# Fitting a helical minibinder to a cyanovirin-N domain

This site posed a problem of mixed chemistry: aromatic and aliphatic side chains lay among arginines, aspartates and exposed backbone, so a binder had to cover greasy surface while accommodating the polar groups beside it. The target was a cyanovirin-N domain-containing protein from Ophiocordyceps, and the binder had 88 residues.

Target sequence: MRAVKLIITLLSLASASASSTRCCFAMRDAANGRAIQQDSESGLVFVQSSMPDAGRYCLDEKSVLWDAGNNACIIDSAFRFQCLDPTPGFGRWRLRRGANGRTLLTVDGSARFKACPAGEADIAISGALKDDAPGCRALHLVASDLDGTCREYGS

Starting binder: MVENLNDKELLEELEKLAEEVGEYIMEGNDEKALEKIKENEPLLKVLSEKDPEFKKLLNKADTAQDKKQVIVSQYYKLGEKVRKREKQ

The two are predicted to dock like this:
Amino acid sequence: MRAVKLIITLLSLASASASSTRCCFAMRDAANGRAIQQDSESGLVFVQSSMPDAGRYCLDEKSVLWDAGNNACIIDSAFRFQCLDPTPGFGRWRLRRGANGRTLLTVDGSARFKACPAGEADIAISGALKDDAPGCRALHLVASDLDGTCREYGS
Amino acid sequence: MVENLNDKELLEELEKLAEEVGEYIMEGNDEKALEKIKENEPLLKVLSEKDPEFKKLLNKADTAQDKKQVIVSQYYKLGEKVRKREKQ
């Protein structure tokens, strides 16, 4: 009970500081334009799944990537792209203009992600260091519908 | 000295290293990032002795970006171990 009250209080403070100082956008698979999808229970993100579209993501001035639920996104210990916990990780997230004029999501200066099978029909997003398996492919993530303080593709 | 650090102290050293390396990477100074990692070889040796998978991944990682991600991955792994121990 006390932990729930503290979490609610912290979320209120985060909401008060967030929207006027962030760059917000939708994310899509660069290869086919599909919106990425997210499982709210695991926080994992997918280029193909039965999950709903993830909605919007926001960068702040500390290079933290926030999902629609105000969870901080990380590349986790298994190199999975996960947004589950409001505690920021060590990844430095930014936007970068790609060679073809598209705006790409980067973490630590790299736009390299992987899309790998995860179960029967799901294709999950991971960082570049995820071990390849049959069906994995290189993945770039395009940011679209940019809104807010989006100076030079990253805050 | 680092060989005598407990897991919480090792976490603190990993945090410092991840932050410093990340700063050099974001400045576009990959060479300094790699130098910082090399300067921390005693810490990395202790961690490699505790976790052979960390040693394997770190040796295979060539770029500053990949080495940082291996370091951050190890930080999360050790952090979870410490948090589980404190809750028991």
């Amino acid at each position: 009970m006390r932990a729930v009250k503290l979490i609610i209080t912290l979320l209120s403070l985060a909401s008060a500081s967030a929207s006027s100082t962030r760059c917000c956008f939708a994310m899509r698979d660069a290869a086919n334009g599909r919106a990425i999808q997210q499982d709210s229970e695991s926080g994992l993100v997918f280029v193909q799944s039965s999950m709903p579209d993830a909605g919007r993501y926001c960068l702040d001035e500390k290079s933290v990537l926030w999902d629609a639920g105000n969870n901080a996104c990380i590349i986790d210990s298994a190199f999975r792209f996960q947004c589950l916990d409001p505690t920021p990780g060590f990844g430095r997230w930014r936007l970068r203009r790609g060679a073809n004029g598209r705006t790409l999501l980067t973490v630590d200066g790299s736009a390299r992600f992987k899309a790998c099978p995860a179960g029967e029909a799901d294709i999950a997003i991971s960082g570049a260091l995820k071990d390849d398996a049959p069906g994995c492919r290189a993945l770039h993530l395009v940011a679209s519908d940019l809104d807010g303080t989006c100076r030079e593709y990253g805050s | 000295m680092v060989e005598n650090l407990n897991d919480k102290e090792l976490l603190e050293e990993l945090e410092k290293l991840a932050e410093e390396v990340g700063e050099y990477i974001m400045e576009g100074n990959d060479e300094k990032a790699l130098e910082k990692i090399k300067e921390n070889e005693p810490l990395l040796k202790v961690l490699s002795e505790k976790d052979p998978e960390f040693k394997k991944l770190l040796n295979k990682a060539d770029t500053a970006q990949d080495k940082k991600q291996v370091i951050v991955s190890q930080y999360y792994k050790l952090g979870e171990k410490v948090r589980k121990r404190e809750k028991q």

All structures were computed, and every effect on binding is a judgment from a model's rating of the interface, not a measurement.

Binder helix 1 lay against target F90, R92 and R94, helix 3 touched target F79, and helix 4 ran across the site. Each step made replacements in the incumbent, the best binder so far, and was compared with it.

## Around target F90, R92 and D108

Step 1 combined M26P in helix 1 with Y76F in helix 4, and predicted affinity fell sharply. Binder F76 still lay against target I74, D76 and S77 but lacked the tyrosine's hydrogen bond to the target F90 backbone. Binder P26 lost methionine's contact with target R94, and proline also tends to disrupt helices. Either replacement could have done the damage, and both were discarded.

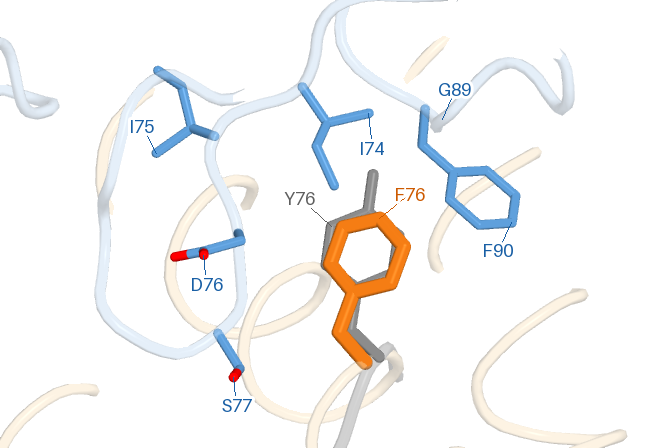
Y76F near target I74, D76, S77 and F90, with the old side chain gray, the new one orange and target residues blue. Here and below, any dashes link polar atoms that lie close in one sampled model; some don't hold up in repeat predictions, and the text doesn't count them.

Step 2, G22S with E23Q in helix 1, left predicted affinity about level. Both original residues had only grazed target R92. The serine now touched target F90 and the glutamine had no lasting partner, while binder D66 lost its salt bridge to target R112. Neither replacement was kept.

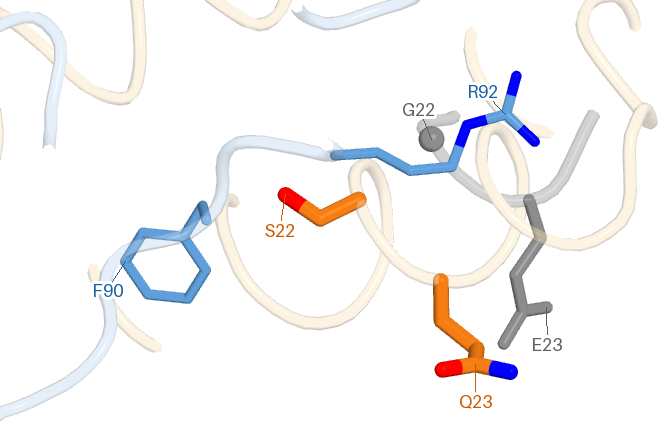
G22S and E23Q beside target F90 and R92.

I25R, in the same helix, was expected to reduce affinity in step 3. Isoleucine had hardly reached target D108. Arginine hydrogen-bonded to that residue's backbone but formed no salt bridge, and binder M26 lost touch with target R94. The new bond may not have repaid the cost of confining a long, charged side chain, and isoleucine stayed.

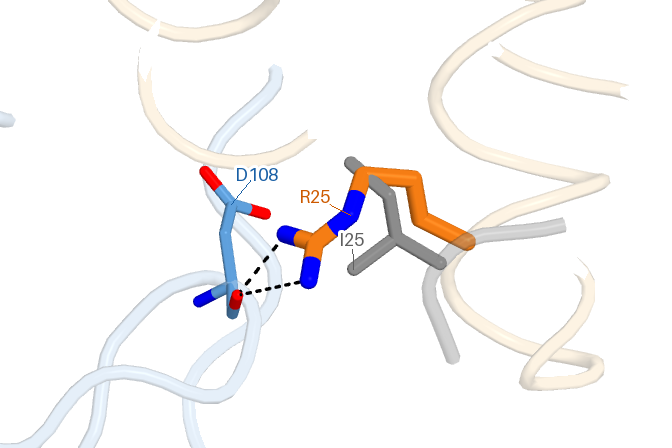
I25R next to target D108.

## Target F79 and the arginines across the site

Step 4 introduced L57Y in helix 3, and the predicted effect was positive. Leucine had rested on target F79. Tyrosine preserved that contact and extended to target D131, forming a hydrogen bond, while binder K56 gained a salt bridge to the same aspartate. A ring tipped with a hydroxyl plausibly suited this pairing of aromatic and acidic neighbors. This design became the incumbent.

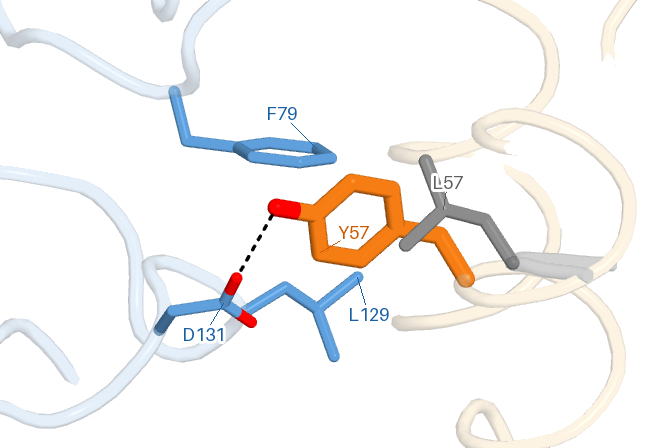
L57Y with target F79, L129 and D131.

Step 5 paired M26Q with Y75F in helix 4, and the predicted effect was neutral. Glutamine hydrogen-bonded to target R92 but gave up methionine's contact with target R94, possibly an even trade. Phenylalanine sat against target F90 as tyrosine had, suggesting that the hydroxyl mattered little here. The incumbent stood.

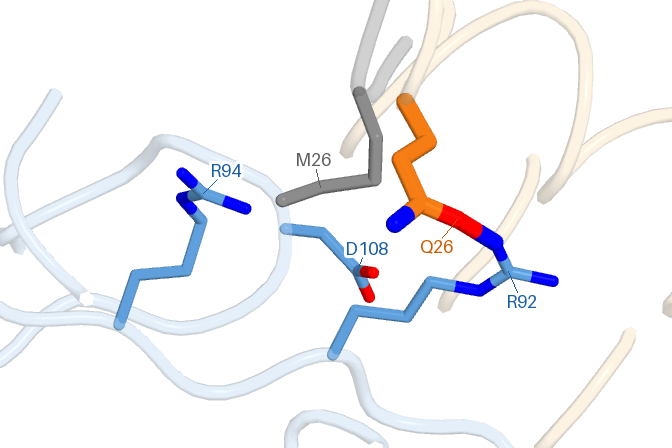
M26Q among target R92, R94 and D108.

With E19D in helix 1 and S73T in helix 4, step 6 barely moved predicted affinity. Binder position 19 exchanged contact with target F90 for a salt bridge to target R92. Threonine remained against target S77 and F79 without serine's hydrogen bond to the S77 backbone, and binder E80 picked up a bond to S77. The pair was dropped.

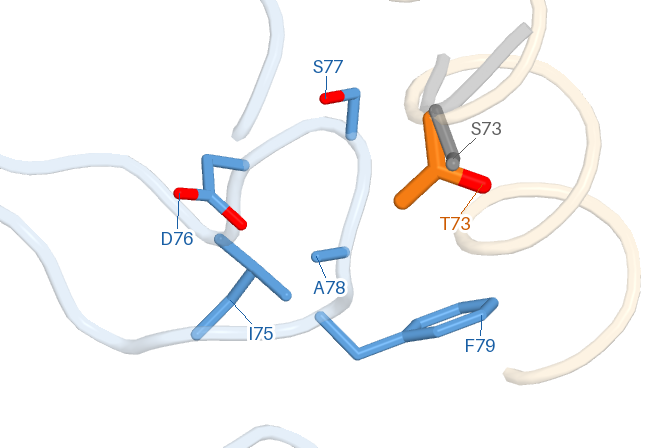
S73T beside target D76, S77 and F79.

S73Y, in step 7, was predicted neither to stabilize nor to destabilize the complex. Again the serine's hydrogen bond disappeared and binder E80 bonded to target S77. The large ring touched the same target residues, S77 and F79, so its bulk apparently bought nothing, and it was not retained.

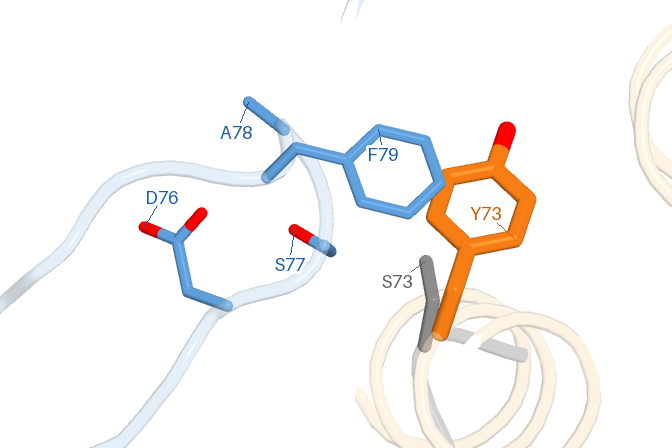
S73Y beside target S77, A78 and F79.

Step 8 brought M26W together with S73A, and predicted affinity rose. Tryptophan covered target R92 and R94, as methionine had, and also reached target S63, while binder E23 gained a salt bridge to R92. Alanine stayed against target S77 and F79 without the hydrogen bond. Indole rings pack well against arginine and alanine favors helices, so either might have helped. Both entered the incumbent.

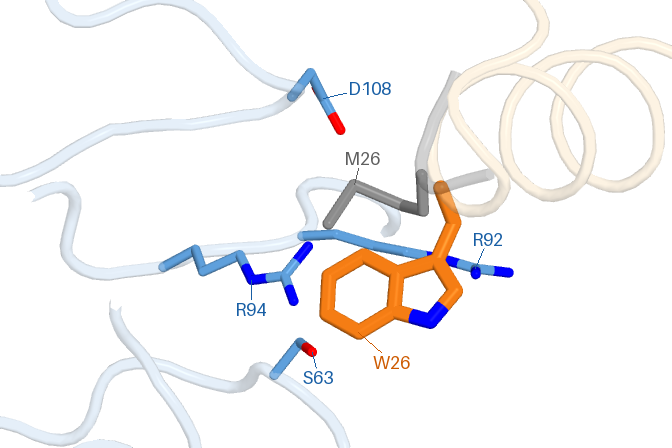
M26W with target S63, R92, R94 and D108.

Step 9 made W26M and K68Y, the latter in helix 4, with no appreciable predicted effect. Methionine lost target S63, though its backbone hydrogen-bonded to target R94. Lysine had formed a salt bridge with target D108 while sitting near the like-charged target R92. Tyrosine lost that bridge, hydrogen-bonded to R92 and preserved a bond to the target F90 backbone. The tie cautioned against crediting tryptophan alone for step 8, and the incumbent remained.

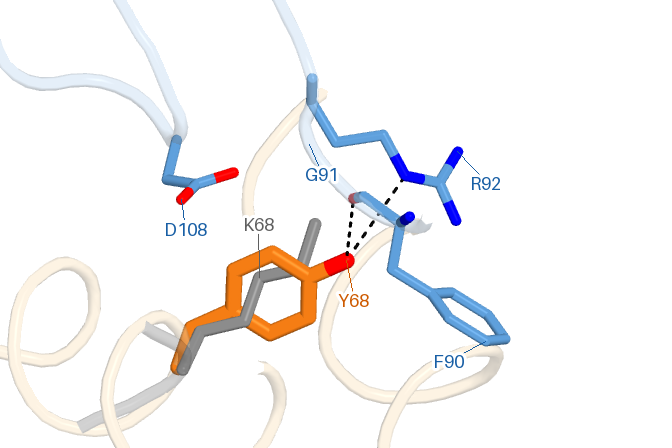
K68Y among target F90, G91, R92 and D108.

## The binder's N-terminal loop

N4G left predicted affinity essentially unchanged in step 10. Neither asparagine nor glycine made lasting contact with the target from this loop, which probably explained the indifference. The replacement was set aside.

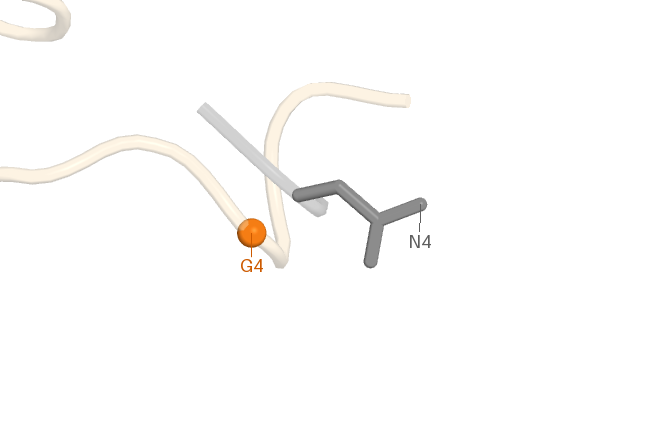
N4G, with no target residue near enough to draw.

## The acidic rim at target D131 and D108

Y57W, in step 11, was predicted to destabilize the complex. Tryptophan touched target L129 as well as F79 and D131, but tyrosine's hydrogen bond to D131 was gone. A well-placed polar group seemed to matter more than extra surface, so tyrosine stayed.

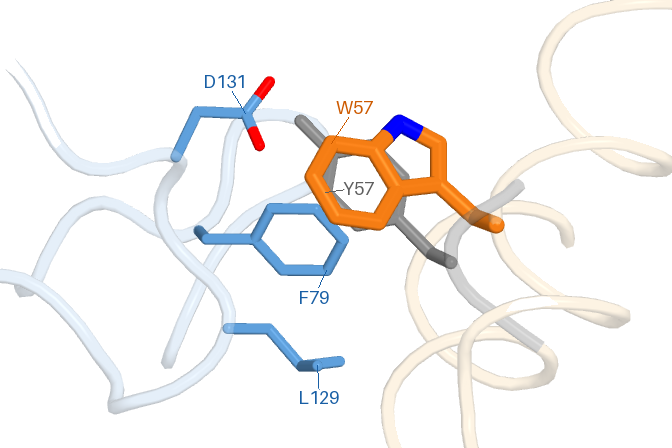
Y57W with target F79, L129 and D131.

Step 12 tried K68Y alone, and predicted affinity held roughly steady. This time tyrosine merely leaned on target D108, without lysine's salt bridge or its hydrogen bond to the target F90 backbone. Relief of repulsion from target R92 may have offset those losses. Lysine was kept.

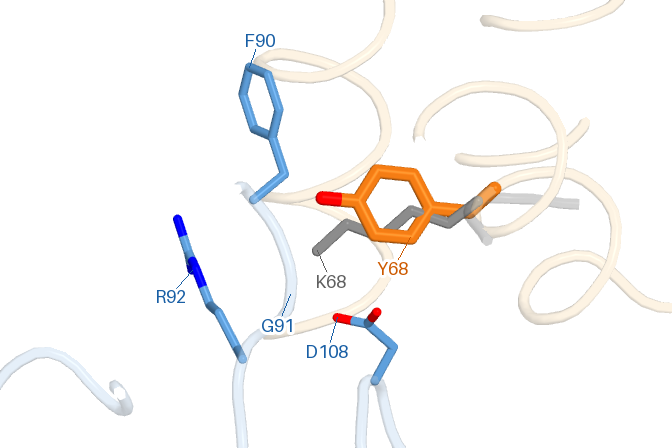
K68Y on its own, near target F90, R92 and D108.

In step 13, E15R in helix 1 accompanied Y57W, and the predicted effect was negative. Arginine touched target F90 just as glutamate had, while tryptophan again reached target L129 and lacked the bond to target D131. Given step 11, Y57W could account for the decline. Both were rejected.

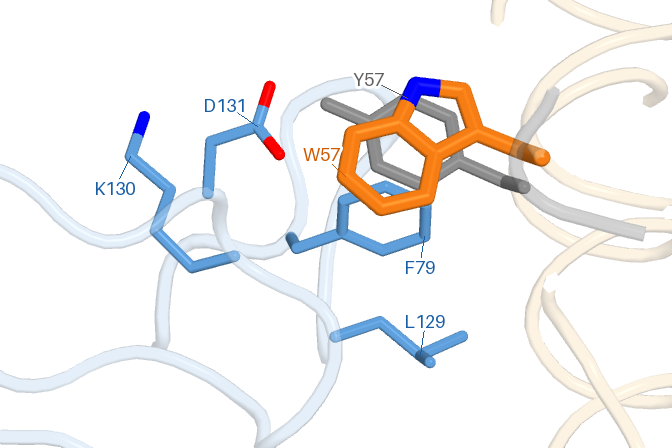
Y57W near target F79, L129, K130 and D131.

Step 14 joined K60Q in helix 3 to Y75I, a combination expected to enhance affinity. Glutamine only brushed target D131, where lysine had made a salt bridge, and isoleucine took over tyrosine's contact with target F90. Binder A18 lost touch with F90, but binder E19 gained a salt bridge to target R92 and the binder W26 backbone bonded to target R94. Helix 1 may have settled differently, although the contacts did not single out either replacement. Both were carried forward.

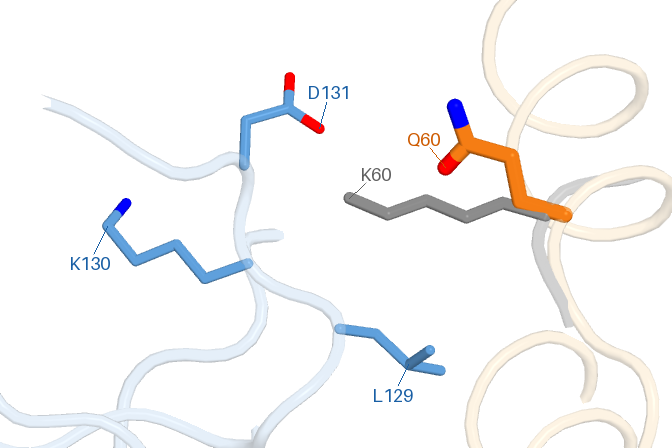
K60Q beside target L129, K130 and D131.

## Helix 1 over target F90 and R92

For E19D in step 15, the predicted effect was negligible. Glutamate had lain against target F90 and formed a salt bridge with target R92, whereas the shorter aspartate scarcely reached either. Those contacts therefore appeared dispensable, and the incumbent was unchanged.

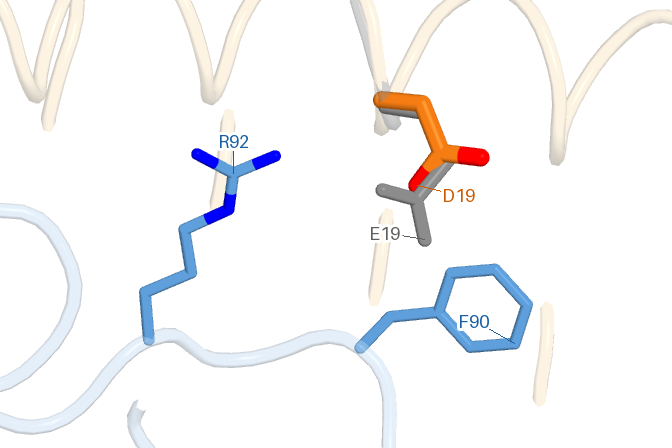
E19D near target F90 and R92.

Step 16 combined E19L with K77R in helix 4, and predicted affinity stayed about the same. Leucine preserved contact with target F90 but could not form the salt bridge. Arginine, like lysine, only skimmed target S77. Neither was adopted.

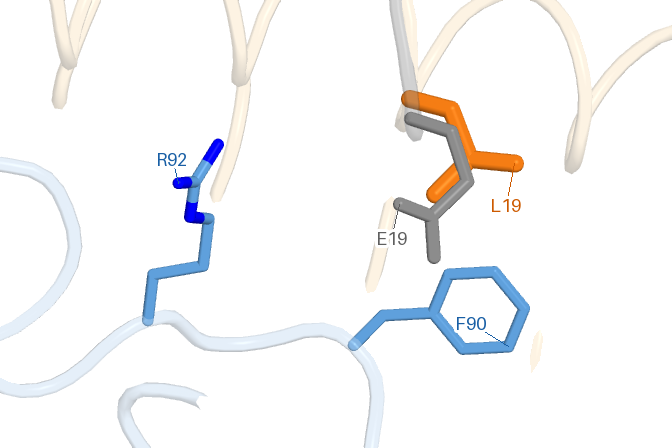
E19L near target F90 and R92.

## The whole interface

The best design came from step 14 and carried M26W, L57Y, K60Q, S73A and Y75I. Its predicted affinity was far above that of the start, and its interface was modelled with confidence.

Final binder: MVENLNDKELLEELEKLAEEVGEYIWEGNDEKALEKIKENEPLLKVLSEKDPEFKKYLNQADTAQDKKQVIVAQIYKLGEKVRKREKQ

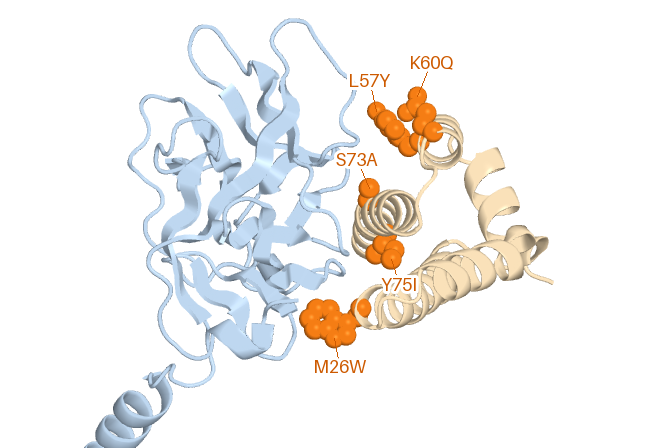
The final complex, with the target pale blue, the binder pale orange and side chains that differ from the start as orange spheres.

The clearest preference in the predictions was tyrosine at binder position 57, lying on target F79 and hydrogen-bonding to target D131. Both leucine and tryptophan did worse.

They also favored nonpolar cover for target F90, supplied by binder V72 and I75, with binder Y76 bonding to its backbone. Tryptophan at binder position 26, over target R92 and R94, and alanine at 73, against target S77 and F79, were favored as a pair, as were binder Q60 and I75. Salt bridges ringed the site, but those from binder positions 19, 60 and 68 could be lost without a net predicted penalty.

The predictions argued against arginine at binder position 25, tryptophan at 57, and proline at 26 combined with phenylalanine at 76. Overall, they favored close nonpolar packing with well-placed hydrogen bonds over added bulk or charge alone.